# Fitting a minibinder to a ribonuclease P protein

The binder covers a patch of hydrophobic strand residues on the ribonuclease P protein component from an uncultured Desulfovibrio species. A helix bearing two tyrosines runs along one side, and arginines and lysines ring the edge.

Target sequence: MEKGQAPAPDAGGNVQRRTWPRERRIIRRAEYTACYESGRRFHTEHFLVFVRYGRGDSPAPARLGSAVSRKVGKAVLRNRIKRLLREFFRHHVRHIPDGTDIVVVAKRQAGEVALRQSDVDRQLGAVLRRLSKNLPV

Starting binder, 91 residues: MKESTEEIRKELIEIFYSLLAAMEEALAKNPVLFAKFEFKLEVAMEEGEKENNPKLIAEKLLKVVKEFEKKYPSKDIAEDREELEEILKEQ

This is the structural model for those sequences.
Amino acid sequence: MEKGQAPAPDAGGNVQRRTWPRERRIIRRAEYTACYESGRRFHTEHFLVFVRYGRGDSPAPARLGSAVSRKVGKAVLRNRIKRLLREFFRHHVRHIPDGTDIVVVAKRQAGEVALRQSDVDRQLGAVLRRLSKNLPV
Amino acid sequence: MKESTEEIRKELIEIFYSLLAAMEEALAKNPVLFAKFEFKLEVAMEEGEKENNPKLIAEKLLKVVKEFEKKYPSKDIAEDREELEEILKEQ
């Protein structure tokens, strides 16, 4: 019960929603490279998801990277998809082990429909459920 | 203009992942052949990265894509190829 401690709870409630913090972004090229070379791969209808477990010996938070090339659509649409991905990740990060990197690739068909948050939540939620059944604690 | 090296490099990473997804989907029933193209894409990235030269990365990825398209043409792949070609023209 006390092993996977919850992060310190907020004091004063539920309001600290901010921009997506830099430490939760995959920024360095080498980290993207490691994810495709050694990550596990999960297909959904609109996404391909790579998951790489990092070093579990430090309390580094899970990080998200995304790949949404121009074939998916114009910049406004691509940025909207990236925002949907960040919002999903922000709400679920506590269920992802520290040190985990996730890269989400939008397939071409992600630009052919008006994706909603519920579509992203359903598809990526299924991926996270598969991950949690096999993760050591 | 000149900070575009890192922006182009990020675009190339996104294109690489996009190609990987598209090729895996196209070759879903031939995983051995997909693994061959996956390896070629990875080598293209690694060789171009060693030179720290985004144009070289784009050139090497483009060669792999053109080889793929000879047998497996698709709009999905062609649109990524066109983006690679645009990167090569803009320098």

The binder lays helix 1 across this patch, with helices 2 and 4 on either side. Each candidate carries two mutations to the template, meaning the best design so far. All structures and binding outcomes here come from computation, and none is a measurement.

## Helix 2 and the charged rim

The first candidate combines E42->D and E49->Q. Binder E42 rests against target Y36, while E49 forms a salt bridge with target R29. Predicted affinity falls. Q49 still touches R29 but cannot pair charges with it, and D42 sits near the target's negative E37. Either change could be costly.

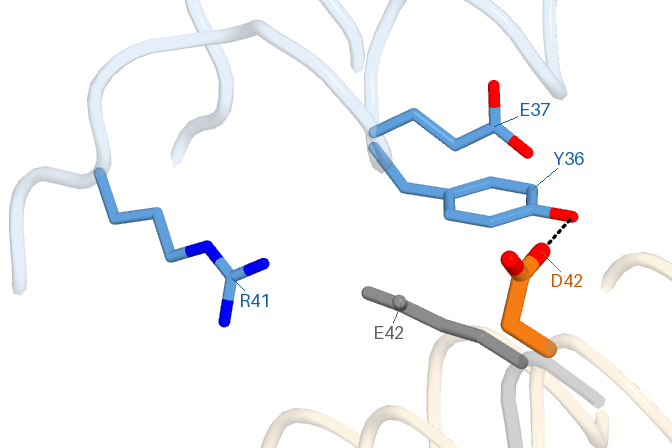
E42->D with target Y36, E37 and R41, showing the old side chain in gray, the new one in orange and the target's residues in blue. Only one of the repeated predictions is pictured each time, with dashes for its possible hydrogen bonds; the text counts only contacts that most of the models share.

Next, E38->H and E86->K replace acids that pair with target R41 and R70, respectively. The result is lower predicted affinity. Both salt bridges disappear and the binder shifts, leaving H38 grazing target Y32 and K86 without a steady partner. The two charge pairs may help set the binder's position.

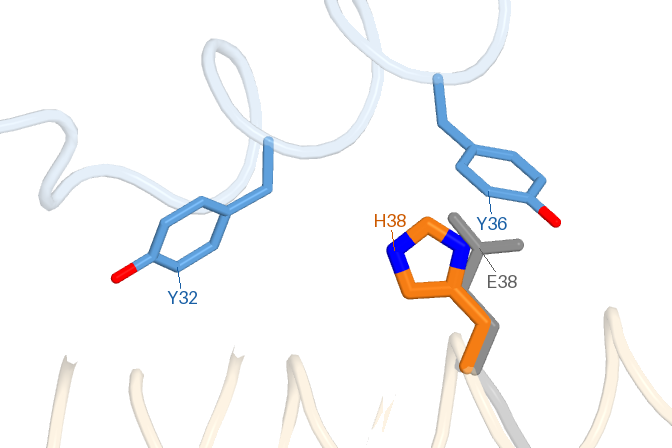
E38->H near target Y32 and Y36, with the old binder laid onto the new pose.

## The central patch and helix 4

Binder Y17 lies among target Y32, Y36, F50, A67, V103 and V105, hydrogen bonding to the backbones of both tyrosines. Y17->W comes with E83->L, which replaces an acid that binds the backbone and charge of target R70. Predicted affinity drops. In a shifted pose, W17 leaves the tyrosines and reaches target W20, while L83 merely leans on R70. The bulkier ring or the lost polar bonds could be responsible.

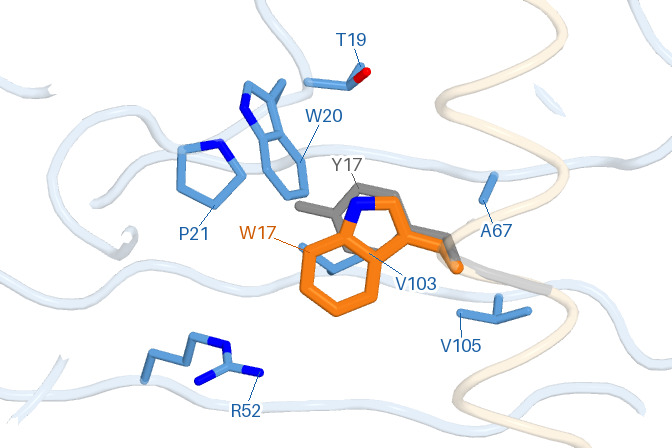
Y17->W among target W20, A67, V103 and V105, with the old binder laid onto the new pose.

E38->D shortens the acid paired with target R41, and D76->Q neutralizes one that pairs with target K71 and touches R108. Predicted affinity falls sharply. The binder can no longer be placed reliably, so weaker charge pairing on both flanks is only a possible explanation.

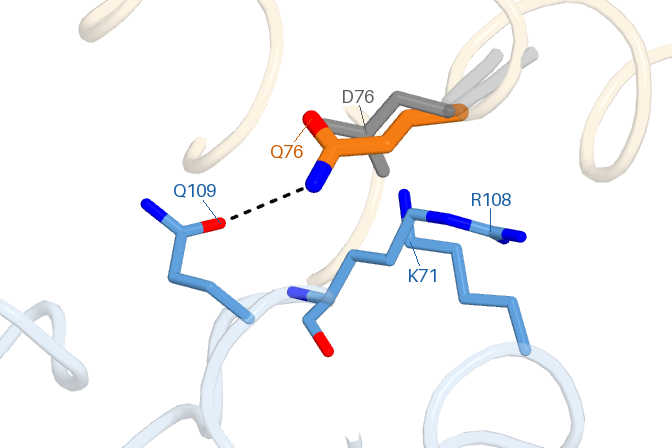
D76->Q with target K71, R108 and Q109.

L27->A changes a residue with no steady target contact, while E86->D shortens a salt bridge partner of target R70. Predicted affinity rises, and this candidate becomes the template. A27 stays out of contact, D86 only brushes R70, and binder E3 now pairs with that arginine. These contacts do not clearly explain the gain.

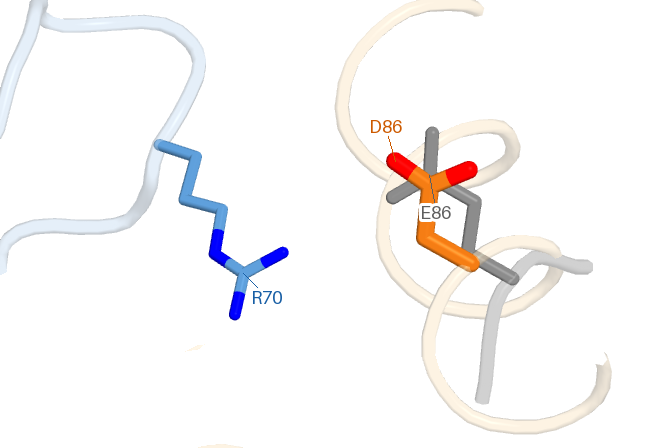
E86->D beside target R70.

Y17->M puts a flexible side chain in place of the tyrosine on the central patch. With it, D80->L replaces an acid that hydrogen bonds to target S69 and pairs with K71. Together they lower predicted affinity. M17 touches only target Y32 and Y36, L80 hardly reaches S69, and binder S18 loses its own bond to S69. The cost could lie at either site.

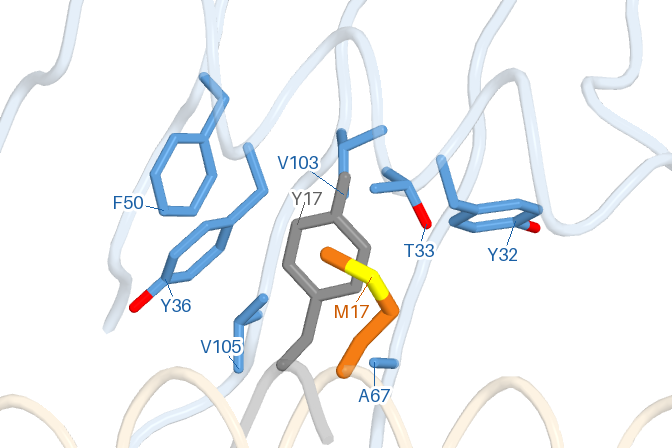
Y17->M among target Y32, Y36, F50, A67 and V105.

Another candidate pairs D80->L, at that same contact with target S69 and K71, with I13->V, trimming a residue that lies against target R29 and Y32. The fall in predicted affinity is steep, and no dependable pose emerges. Both candidates with L80 fare poorly, hinting that the acid is useful, though neither tests it alone.

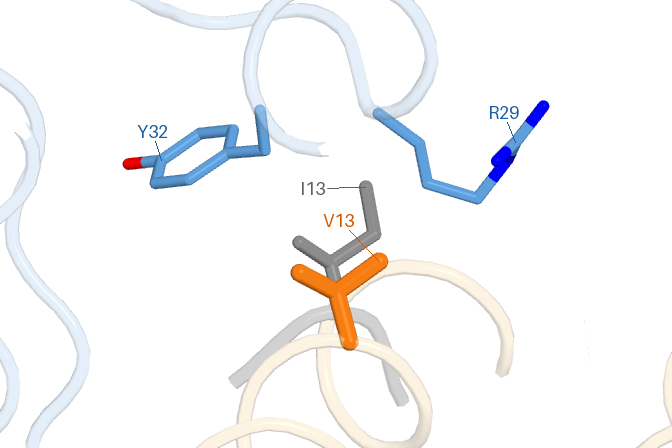
I13->V with target R29 and Y32.

## The middle of helix 1

Y17->Q swaps the central tyrosine for an amide, and A22->D adds an acid where alanine just grazes target K71. Predicted affinity plunges. There is no trustworthy pose to inspect, but polar glutamine is plausibly a poor match for the hydrophobic patch.

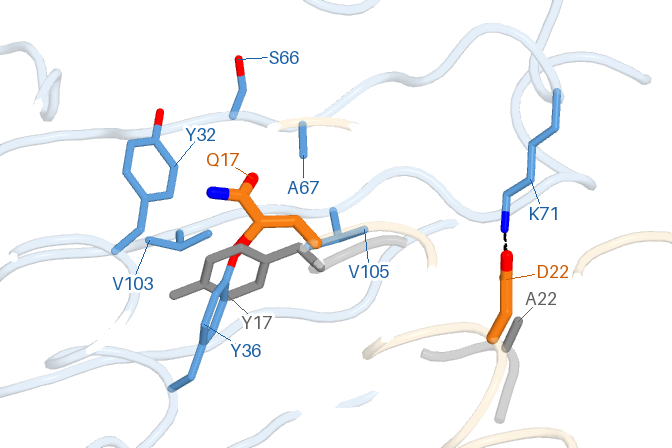
Y17->Q and A22->D with target Y32, Y36, A67, K71 and V105.

Y17->M returns to the central patch, now with A21->V, which enlarges a residue touching target L48. This time predicted affinity rises, and both mutations enter the template. The binder shifts: M17 meets target Y32, Y36, A67 and V105, while V21 reaches both L48 and V105. Binder E24 and F34 also engage target Y36, although E38 loses its salt bridge to target R41. Methionine's flexibility may work well with valine's added bulk, and its different result alongside L80 suggests that context matters.

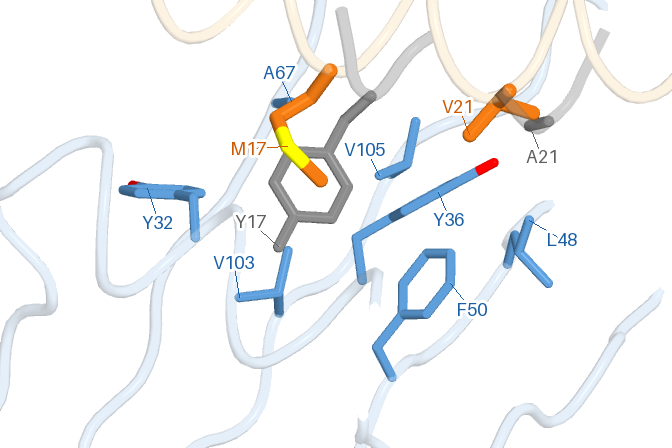
Y17->M and A21->V against target Y32, Y36, L48, A67 and V105.

K10->E reverses a charge that has no steady partner in this template, and S18->N replaces a serine hydrogen bonded to target S69 and K71. Predicted affinity holds about level. N18 touches S69 without those bonds, and binder M17 loses some packing. New links may compensate, from binder E14 to the backbone of target V68 and from binder D76 to K71. The template stays unchanged.

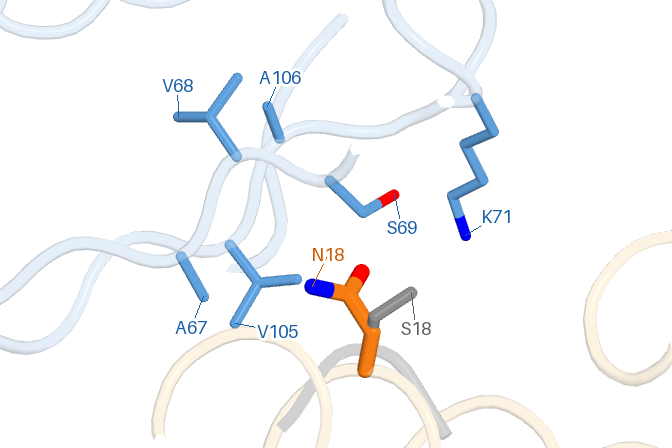
S18->N near target V68, S69 and K71.

L20->W enlarges a residue resting on target Y36, while K75->Q removes a positive charge lying against target R108. Predicted affinity falls a long way. W20 reaches target R41 and F50 as well as Y36, but binder E24 and F34 lose their hold on Y36, and Q75 scarcely meets R108. The large ring may displace more useful contacts than it adds.

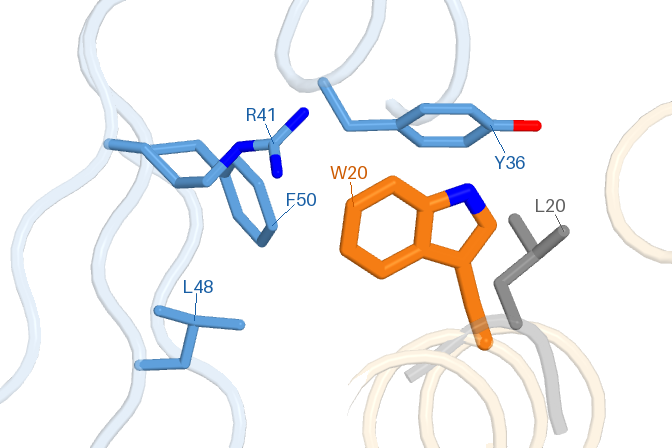
L20->W among target Y36, R41, L48 and F50.

M17->F puts a ring where methionine touches target Y32, Y36, A67 and V105. Its companion, A28->S, alters a loop residue with no steady target contact. Predicted affinity goes down. F17 adds contacts with target F50 and V103, yet binder E24 loses its bonds to target Y36 and R41. The rigid ring may seat the helix less favorably.

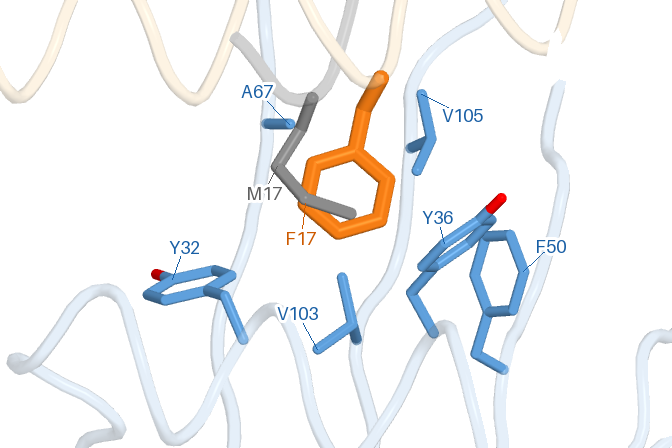
M17->F among target Y32, Y36, F50, A67, V103 and V105.

## The target's tyrosine helix and the opposite edge

Binder F16 lies against target R29, and binder F34 against target Y36. With F16->E and F34->Y, predicted affinity drops steeply. E16 forms a salt bridge with R29 and Y34 hydrogen bonds to Y36, but binder E49 loses its contact with R29. One salt bridge seems simply to replace another, while an aromatic surface is given up.

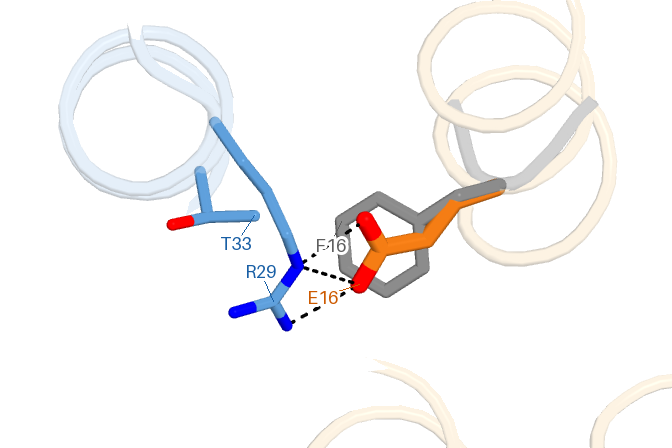
F16->E beside target R29 and T33.

I13->S shrinks the residue nestled against target R29 and Y32, and E42->A removes an acid close to target E37. A large fall in predicted affinity follows. S13 bonds to the backbone of target I27 and still touches Y32, but lets go of R29, which A42 only skims. As with valine earlier, lost hydrophobic bulk at position 13 is a plausible cause, though it is never isolated.

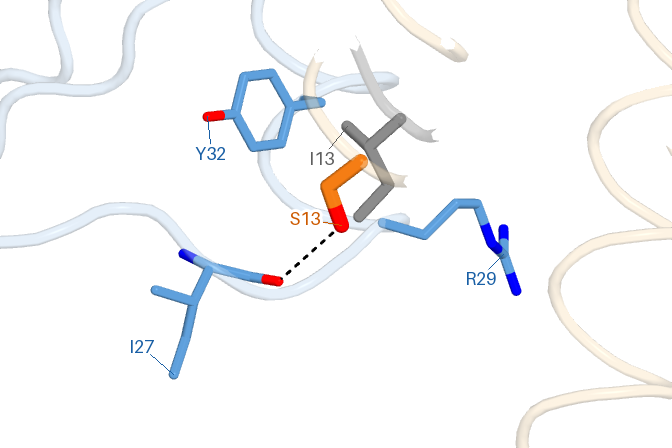
I13->S with target I27, R29 and Y32.

Across the patch, S18->G removes the hydroxyl bonded to target S69 and K71, and E83->Q neutralizes a partner of target R70. Predicted affinity declines. Q83 keeps the backbone hydrogen bond and packing but loses the salt bridge, while G18 makes only glancing contacts. The missing polar bonds may matter, as may glycine's tendency to loosen helices.

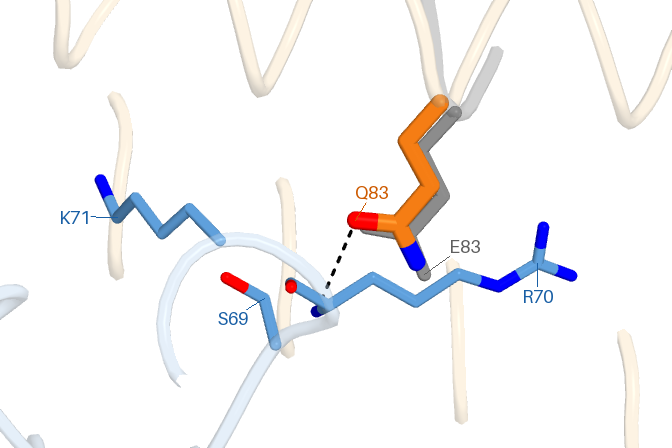
E83->Q near target S69, R70 and K71.

M17->F again replaces the methionine touching target Y32, Y36, A67 and V105, now with E51->K at a position lacking steady target contact. Predicted affinity falls. F17 reaches target F50 and V103 as before, and binder E24 again leaves target Y36 and R41, this time bonding to target H43. The repeated pattern points toward phenylalanine as the cause.

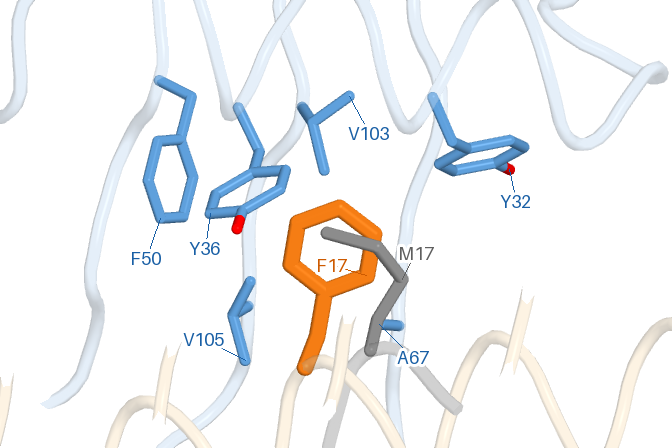
M17->F with target Y32, Y36, F50, A67, V103 and V105.

E11->K reverses a charge paired with target R70, while F16->Y adds a hydroxyl to the ring lying on target R29. Predicted affinity climbs, making this the template. K11 has no steady partner, whereas Y16 stays against R29 and gains a hydrogen bond to target T33. Adding a bond while keeping the ring is the likelier benefit, although the two mutations are not tested apart.

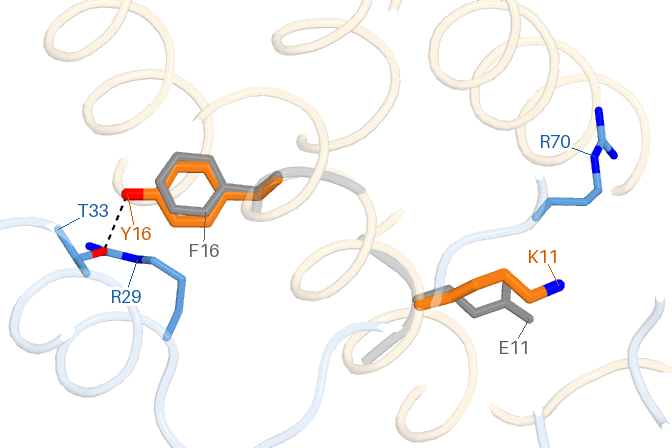
F16->Y and E11->K with target R29, T33 and R70.

L20->E and F34->K put charges in place of two hydrophobic side chains that touch target Y36. Predicted affinity ends up lower. E20 still meets Y36, but K34 has no lasting contact, and salt bridges from binder E42 to target R29 and binder D76 to target R108 disappear. The Y36 ring probably prefers nonpolar neighbors.

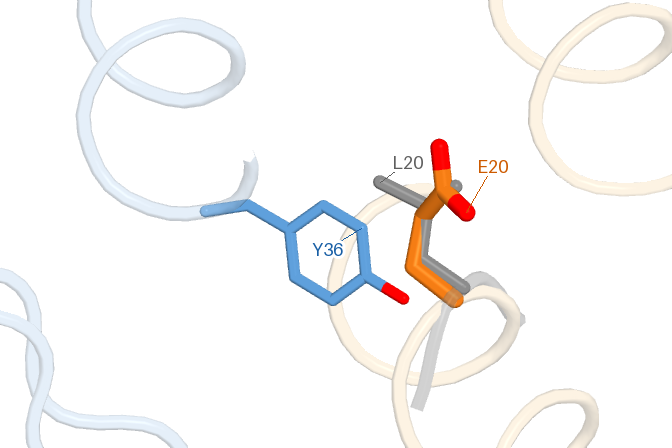
L20->E beside target Y36.

## The whole interface

The best design overall carries L27->A, E86->D, Y17->M, A21->V, E11->K and F16->Y. Its predicted affinity is far above that of the starting binder, and its interface is modelled with confidence.

Final sequence: MKESTEEIRKKLIEIYMSLLVAMEEAAAKNPVLFAKFEFKLEVAMEEGEKENNPKLIAEKLLKVVKEFEKKYPSKDIAEDREELEDILKEQ

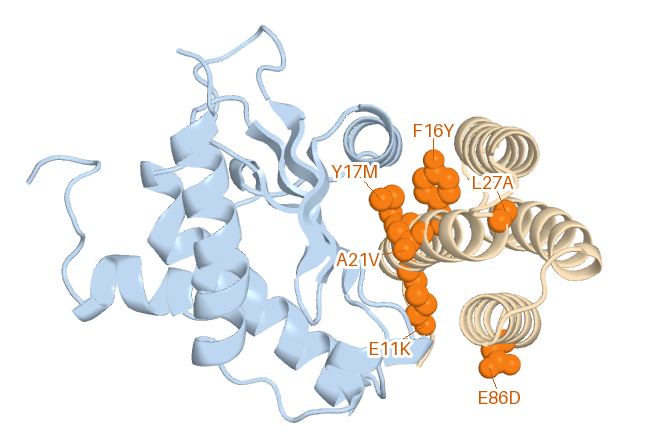
The final complex, with the target in pale blue, the binder in pale orange and side chains that differ from the start as orange spheres.

The predictions favor moderately sized hydrophobic side chains along helix 1. Binder I13 sits against target R29 and Y32, and M17 and V21 together cover the central patch. Binder L20, joined by F34 from helix 2, rests on target Y36. At binder position 16, tyrosine offers both a ring for target R29 and a hydroxyl for T33.

Around that core, the favored design meets the target's basic rim with polar and acidic groups. Binder S18 hydrogen bonds to target S69 and K71, E14 pairs with target K82, and E24 binds target Y36 and R41. On helix 2, E42, E46 and E49 pair with target R29. On helix 4, D76, E79, E83 and D86 face target R70, K71 and R108.

Because the mutations come in pairs, advice on single positions remains an inference. With that limit, the predictions argue against shrinking binder position 13, placing tryptophan, phenylalanine or glutamine at 17, putting tryptophan at 20, or adding charges at 16, 20 and 34. They also mostly disfavor removing the rim acids, with E11 an exception. Extra contacts from one large side chain seem to be a poor trade when its neighbors lose theirs.